The target is a fatty acid hydroxylase domain-containing protein from Myxococcota, possibly a single domain of a larger chain. The site lies mostly on a short helix near its C-terminus and the flanking loops, with a contribution from an earlier helix.

Target sequence: MIGIPIGLVYSNACEWFIHRHVLHGQGRKKGSAWSFHWHEHHRLTRRHGFRDPNYERSMWGWHAQGKEALGVTMLAAAHLPLLPIAPFFTATVCYGAIRYHRAHKRAHLDPDWAREHLPWHYDHHMGPNQEANWCVTRPWFDHLMGTREPYAGTSREARDRARHSPGKTAC

Starting nanobody: DVQLVESGGGLVQPGGSLRLSCAASESIARISLIAWYRQGPGEQRELVAVILNNGVTDYADSVKGRFTISRDNAKNMVYLLMSNLRPEDTAVYYCNRNDYAPWGQGTQVTVSS

Predicted structure:
């Protein structure tokens, strides 16, 4: 039973670490296997008010959603050898992978929902510092590591959103 | 779809006051941001004031200190209190969610002697 709380903490730490060092650290390099995150997903979300149109498509595709699904599946599968010796931990990690994908997809299809339920992830994409707020499903490791930078509900959000008027198109 | 209808515009002398209203067809508690914009003749629409669902506000520099945005969730209303009005404040005023929502008809404010 101790494997459940350990798995939850571990999964949140993985969100923080992988998001920061792999998806952003390696993903900024064009040609990286992780480039879809910075060069596609971040670009689309900031252009479309947090929405990413790839999540309206089938997850069976070579686009940001499909690459995310593959990466999360492979990460969960890498833990399956632990099943005989740490079944609760392993099950929790697999559940966390499913929950991550579902929450992340829901967030980028429903920005109002995300701003309410996953504000740290909303803040990651829409705030002034895209090199903060690394967690997605829970903000635990952002708080622990000092990388939580609030944006939703601030004067800066009010100013930024007002400047983006419906019907004004950037070139 | 939430409909936002502007009202309260009119003719006012310089230095006067006017309160604009933005009536929502549904609860505004679900609306994360409502903003007032204005558009003068031949000009682009410009921001005037914003208010978030938690009550945080921001203003354009040209109206700071003279205009006050507020919301009344019980009445599903957002207000813009305009004080010390100037001829350059003459415009059609709009309220909008500042997302993909369509613009309303607006309300005309004219400041002239």
């Amino acid at each position: 039973m101790i494997g459940i709380p350990i798995g939850l903490v571990y999964s949140n730490a993985c969100e923080w670490f992988i998001h920061r060092h792999v998806l952003h650290g390696q993903g900024r390099k064009k040609g990286s296997a992780w480039s879809f995150h910075w060069h596609e997903h971040h670009r689309l979300t900031r252009r479309h008010g947090f929405r990413d149109p790839n999540y309206e498509r089938s997850m069976w595709g070579w686009h940001a959603q499909g690459k995310e699904a593959l990466g999360v599946t492979m990460l969960a599968a890498a833990h399956l050898p632990l099943l005989p010796i740490a079944p609760f931990f392993t099950a929790t990690v697999c559940y966390g992978a499913i929950r991550y994908h579902r929450a992340h997809k829901r967030a980028h299809l429903d920005p109002d929902w995300a701003r309410e339920h996953l504000p740290w992830h909303y803040d990651h994409h829409m705030g002034p510092n895209q090199e903060a707020n690394w967690c997605v499903t829970r903000p635990w490791f952002d708080h622990l590591m000092g990388t939580r930078e609030p944006y939703a509900g601030t004067s800066r959000e009010a100013r930024d959103r007002a400047r983006h008027s419906p019907g004004k198109t950037a070139c | 779809d939430v409909q936002l209808v502007e009202s309260g515009g009119g003719l006012v002398q310089p230095g006067g006051s006017l309160r604009l209203s933005c009536a929502a067809s549904e609860s505004i508690a679900r609306i994360s941001l409502i903003a007032w914009y204005r558009q003068g003749p031949g000009e682009q629409r410009e921001l005037v004031a914003v208010i978030l669902n938690n009550g945080v506000t921001d203003y354009a520099d040209s109206v700071k200190g003279r205009f006050t945005i507020s919301r009344d969730n019980a009445k599903n209303m957002v207000y813009l209190l305009m004080s010390n009005l100037r001829p350059e404040d003459t415009a059609v005023y709009y309220c909008n969610r500042n997302d993909y929502a369509p613009w309303g008809q607006g309300t005309q404010v004219t400041v002239s002697s």

All structures and binding outcomes here came from computational prediction, not measurement. Numbering is sequential along each chain, without an antibody scheme, and residues belong to the nanobody unless labelled as the target's.

At the start, CDR2 lay along target G153 to A162, CDR1 met target R115 and R161, and CDR3 reached target D112 and R161. Framework residues covered target A162, S165 and P166. This design served as the current lead until a candidate surpassed it.

## Candidate 1: L52→I/D58→G

This pair of CDR2 edits was predicted to diminish binding. L52 had rested against target G153 and A158, and D58 had formed a salt bridge with target R159. Isoleucine branches closer to the backbone and glycine removes the charge, so either could have been responsible. The candidate had no reliable pose and was dropped.

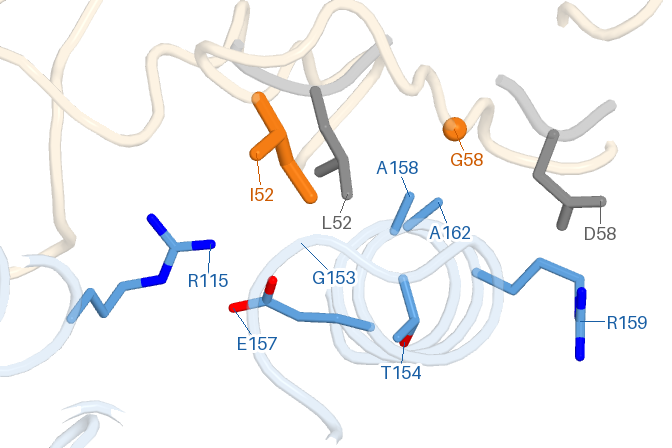
L52→I/D58→G near target G153, A158 and R159, with old side chains in gray, new ones in orange and target residues in blue. The close-ups each come from a single predicted structure, whose polar contacts are dashed; some don't hold up in repeat predictions, and the text doesn't count them.

## Candidate 2: N53→R/D58→G

With these CDR2 edits, predicted binding stayed about level, and the current lead stood. Position 53 traded a hydrogen bond to target R115 for a salt bridge with target E116, while G58 lost the bridge to target R159. The pose shifted, S32 turned its hydrogen bonding from target R161 to R115, and N98 released the backbone of target R161. Gains and losses may have cancelled.

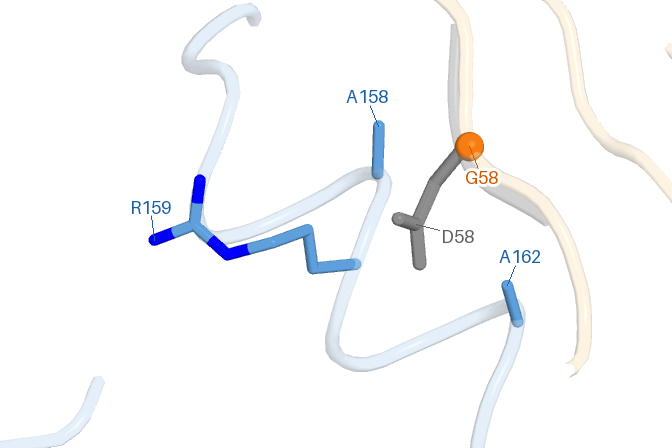
D58→G near target A158, R159 and A162, with the old binder laid onto the new pose.

## Candidate 3: S32→R/V56→I

Together, these edits were predicted to diminish binding sharply, and neither was kept. In CDR1, S32 had touched target R115 and hydrogen-bonded to target R161, while V56 in CDR2 had leaned on target S155. No dependable pose emerged. An arginine between two others would plausibly be repelled, though the bulkier isoleucine may also have mattered.

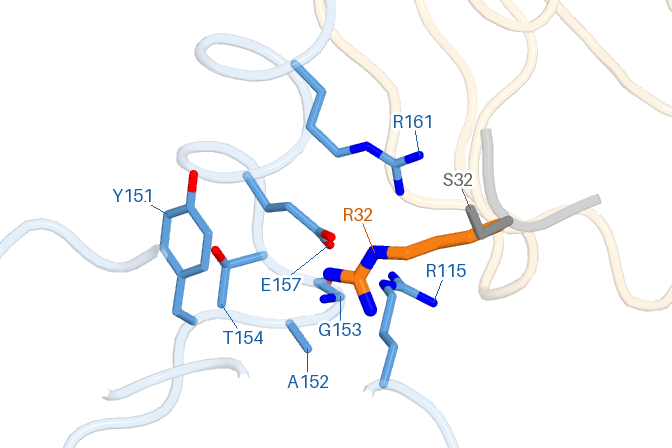
S32→R laid onto the earlier pose, near target R115, E157 and R161.

## Candidate 4: S32→K

Lysine alone at this CDR1 position was also predicted to diminish binding and was discarded. The model could not place the nanobody with confidence. As a single edit, it strengthened the inference that a long, positive side chain was a poor replacement for serine beside target R115 and R161.

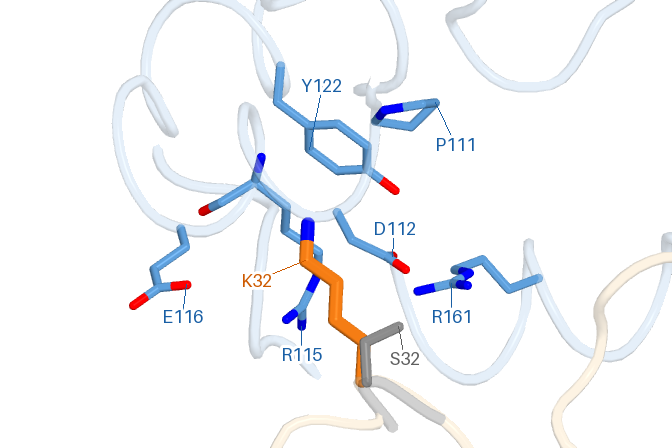
S32→K laid onto the earlier pose, near target D112, R115 and R161.

## Candidate 5: N98→F

This CDR3 edit was predicted to diminish binding, so N98 stayed. Asparagine had hydrogen-bonded to the backbone of target R161, which a phenylalanine side chain cannot do, and the candidate lacked a convincing pose. Candidate 2 had lost that bond without a net cost, so the ring's bulk may have been the greater problem.

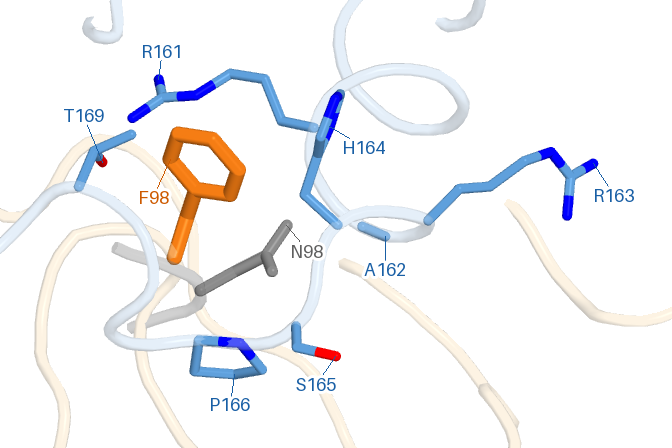
N98→F near target R161, A162 and H164.

## Candidate 6: N96→T

Predicted binding was essentially unchanged by this edit at the base of CDR3, and it was not adopted. Neither asparagine nor threonine touched the target consistently. The nearby hydrogen bond from N98 to target R161 disappeared, again suggesting that it was dispensable.

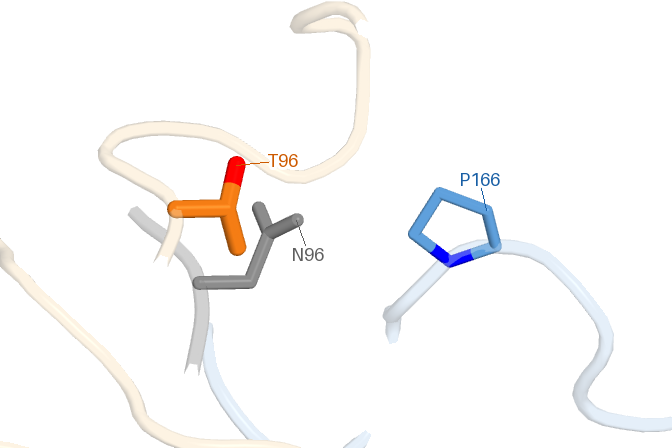
N96→T near target P166.

## Candidate 7: L52→Y/V56→L

Enlarging these two CDR2 residues was predicted to diminish binding greatly, and the pair was rejected. L52 and V56 had fitted against small target residues: G153, A158 and S155. Larger side chains may have held the loop off this surface, but with two edits and no trustworthy pose, the cause remained open.

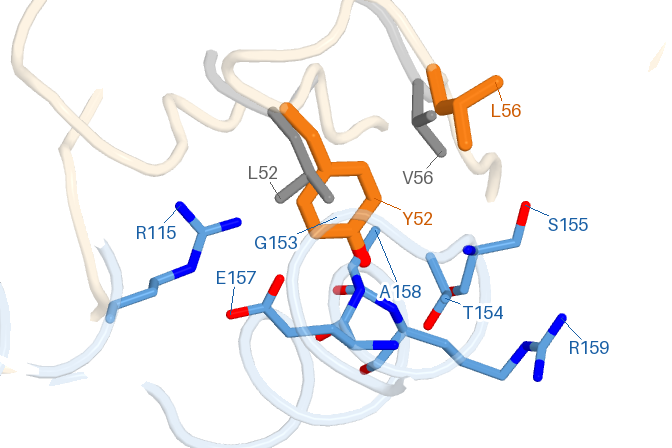
L52→Y/V56→L laid onto the earlier pose, near target G153, S155 and A158.

## Candidate 8: L52→V

On its own, valine was predicted to diminish binding markedly, so leucine remained. No well-defined pose was found. Valine is still hydrophobic, but it is shorter and branches earlier, and it probably could not cover target G153 and A158 as leucine had.

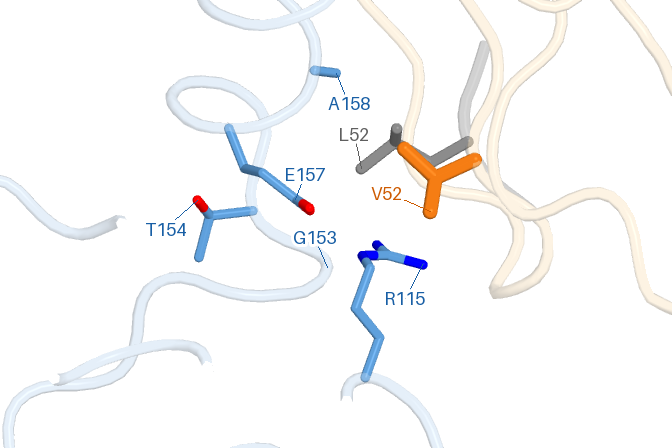
L52→V near target G153, E157 and A158.

## Candidate 9: D99→P/A101→D

These CDR3 edits were predicted to boost binding, and the candidate became the current lead. D99 had only grazed target P166, whereas P99 packed against target H164. Position 101 made no lasting contact before or after. The pose shifted, giving up the R97 salt bridge to target D112, the N98 hydrogen bond to target R161 and the W103 contact with target P166. Proline may have stiffened the loop in a useful shape, but the two edits' contributions could not be separated.

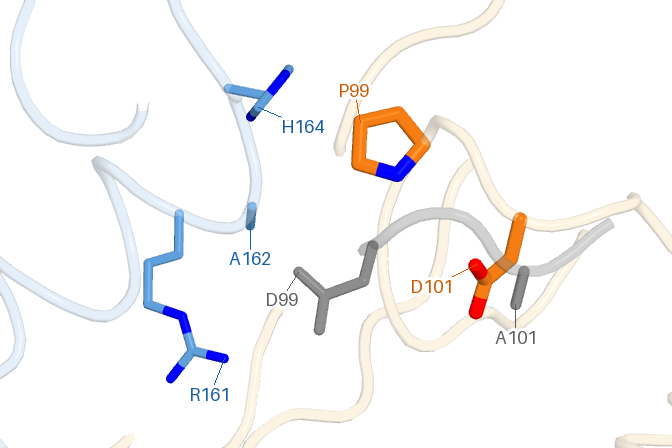
D99→P/A101→D near target R161, A162 and H164, with the old binder laid onto the new pose.

## Candidate 10: L52→F

Phenylalanine in CDR2 was predicted to diminish binding severely and was not retained. Leucine's fit against target G153 and A158 gave way to an uncertain pose. Since both a smaller and a larger hydrophobic residue had fared badly, this spot appeared to select for shape.

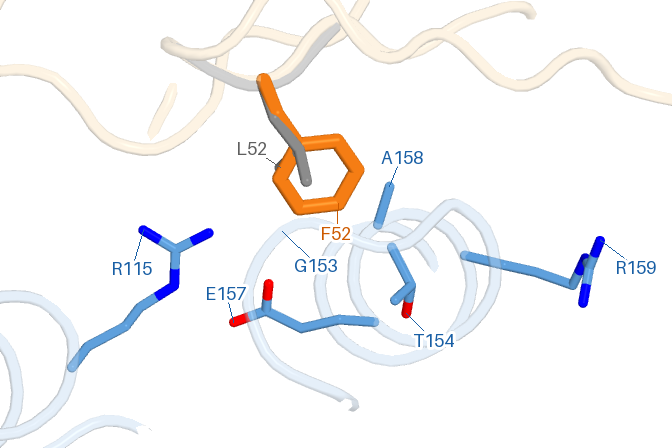
L52→F laid onto the earlier pose, near target G153, E157 and A158.

## Candidate 11: P99→E

Replacing the new proline with glutamate was predicted to diminish binding, so P99 was kept. The CDR3 contact moved from target H164 to target R163, where glutamate packed without forming a salt bridge. Its charge thus found no partner, while the loop presumably lost proline's rigidity.

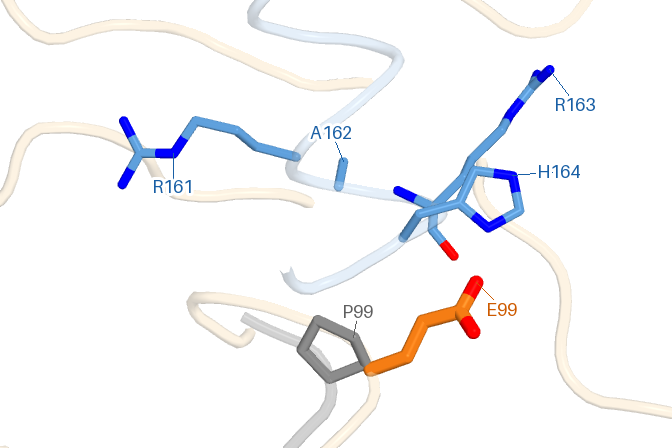
P99→E near target A162, R163 and H164.

## Candidate 12: A35→G/D58→G

The two glycines were predicted to diminish binding substantially, and both were set aside. A35 in CDR1 had brushed target A162, and D58 in CDR2 had both packed against target R159 and paired with its charge. No credible pose remained. Lost contacts or a looser backbone could explain this, but neither edit was tested alone.

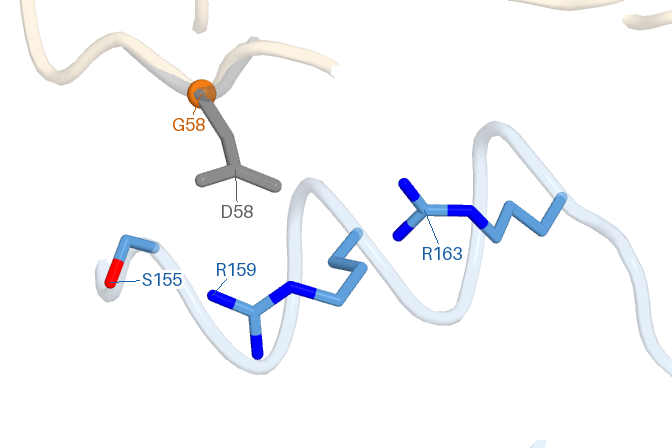
D58→G laid onto the earlier pose, near target S155, R159 and R163.

## Candidate 13: Y100→A

Trimming this CDR3 tyrosine was predicted to boost binding, making the candidate the current lead. Y100 had only skimmed target H164, and A100 lay just as lightly on target S165. Elsewhere, framework Y37 gained packing against target A162. Removing a large, little-used ring may have let the nanobody settle more closely on the helix.

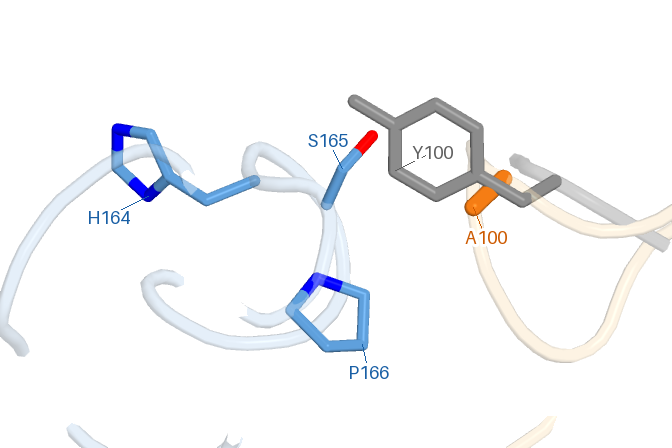
Y100→A near target H164, S165 and P166.

## Candidate 14: R30→S

This CDR1 edit made little difference to predicted binding and was not carried forward. Neither side chain held a contact with the target, although D58 picked up one with target S155. Removing a positive charge evidently offered little this far from the target's arginines.

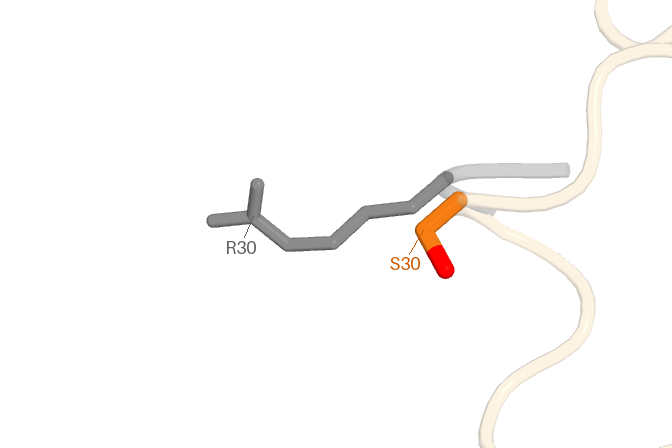
R30→S, with no target residue close enough to be drawn.

## Candidate 15: P99→G

Glycine in CDR3 was predicted to diminish binding steeply, and the current lead held. P99 had by then packed against target A162, R163 and H164, but G99 made only glancing contact with target S165, P166 and T169. The pose shifted, pulling L33 off target A158 and Y37 off target A162. New contacts, including a salt bridge from D58 to target R163, did not compensate. As with glutamate, proline's compact, rigid ring seemed hard to replace.

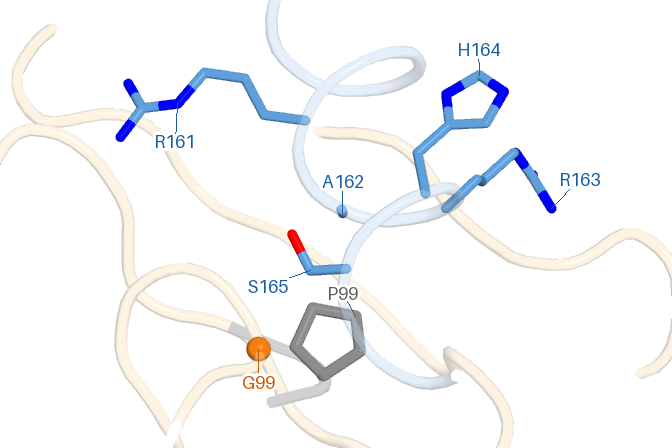
P99→G near target A162, R163, H164 and S165.

## Candidate 16: S32→D

Aspartate in CDR1 was predicted to boost binding, and this candidate took over as the current lead. Serine had offered a hydrogen bond to target R161, whereas D32 formed salt bridges with both target R115 and R161. D58 also gained packing on target S155. Charge complementarity would explain both this result and the earlier ones with lysine and arginine.

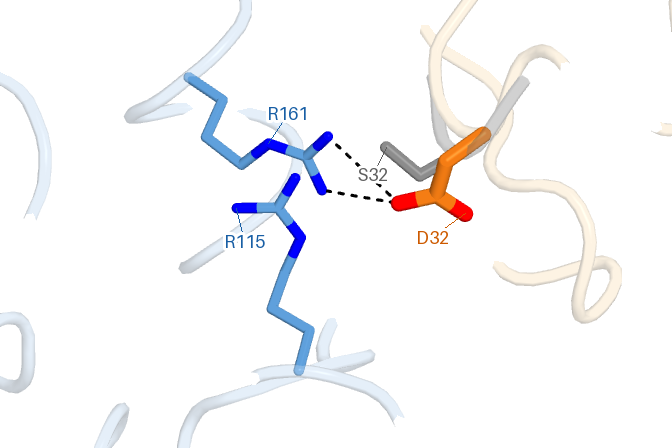
S32→D near target R115 and R161.

## Candidate 17: T57→V

Predicted binding barely moved with this CDR2 edit, so T57 remained. Threonine and valine have similar shapes, and each only just reached target S155. The hydroxyl apparently contributed little to the interface.

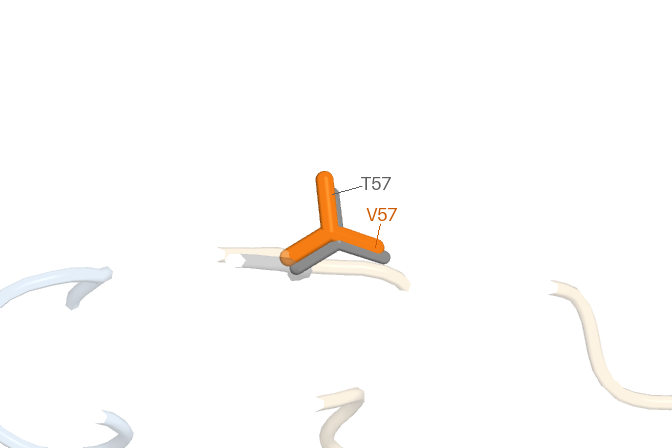
T57→V, with no target residue close enough to be drawn.

## What the target favored

The best design was candidate 16, carrying S32→D/D99→P/Y100→A/A101→D. It was predicted to bind far better than the starting nanobody, with moderate confidence in the modelled interface.

Final nanobody: DVQLVESGGGLVQPGGSLRLSCAASESIARIDLIAWYRQGPGEQRELVAVILNNGVTDYADSVKGRFTISRDNAKNMVYLLMSNLRPEDTAVYYCNRNPADPWGQGTQVTVSS

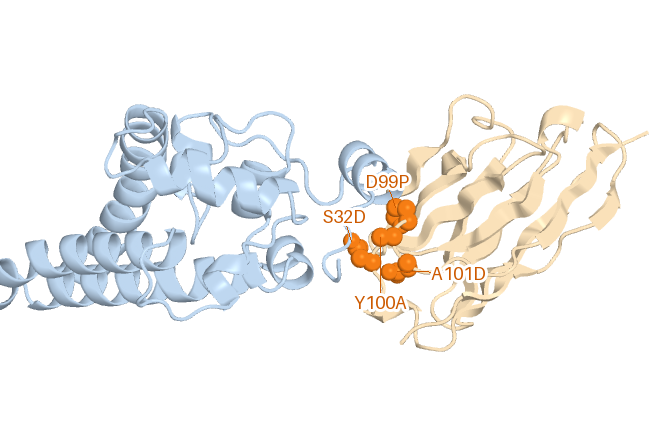
The final complex, with the target in pale blue, the nanobody in pale orange and side chains that differ from the start as orange spheres.

The predictions favored acidic side chains facing the target's arginines: D32 between target R115 and R161, and D58 against target R159. Support was firmer for D32, since D58 was only ever removed alongside another edit, once without a net loss.

They also favored close hydrophobic packing over the target's small residues. L33, Y37, L47, V50 and P99 gathered around target A162, L52 covered target G153 and A158, and V56 lay on target T154 and S155. Y37 and N54 added hydrogen bonds to the target backbone at A162 and G153, respectively. In CDR3, the preference was for a rigid proline at 99 and a small residue at 100, while the edits at binder positions 30, 57 and 96 mattered little.

The predictions argued against a positive charge at binder position 32, a smaller or aromatic substitute for L52, phenylalanine at 98, and glutamate or glycine in place of P99.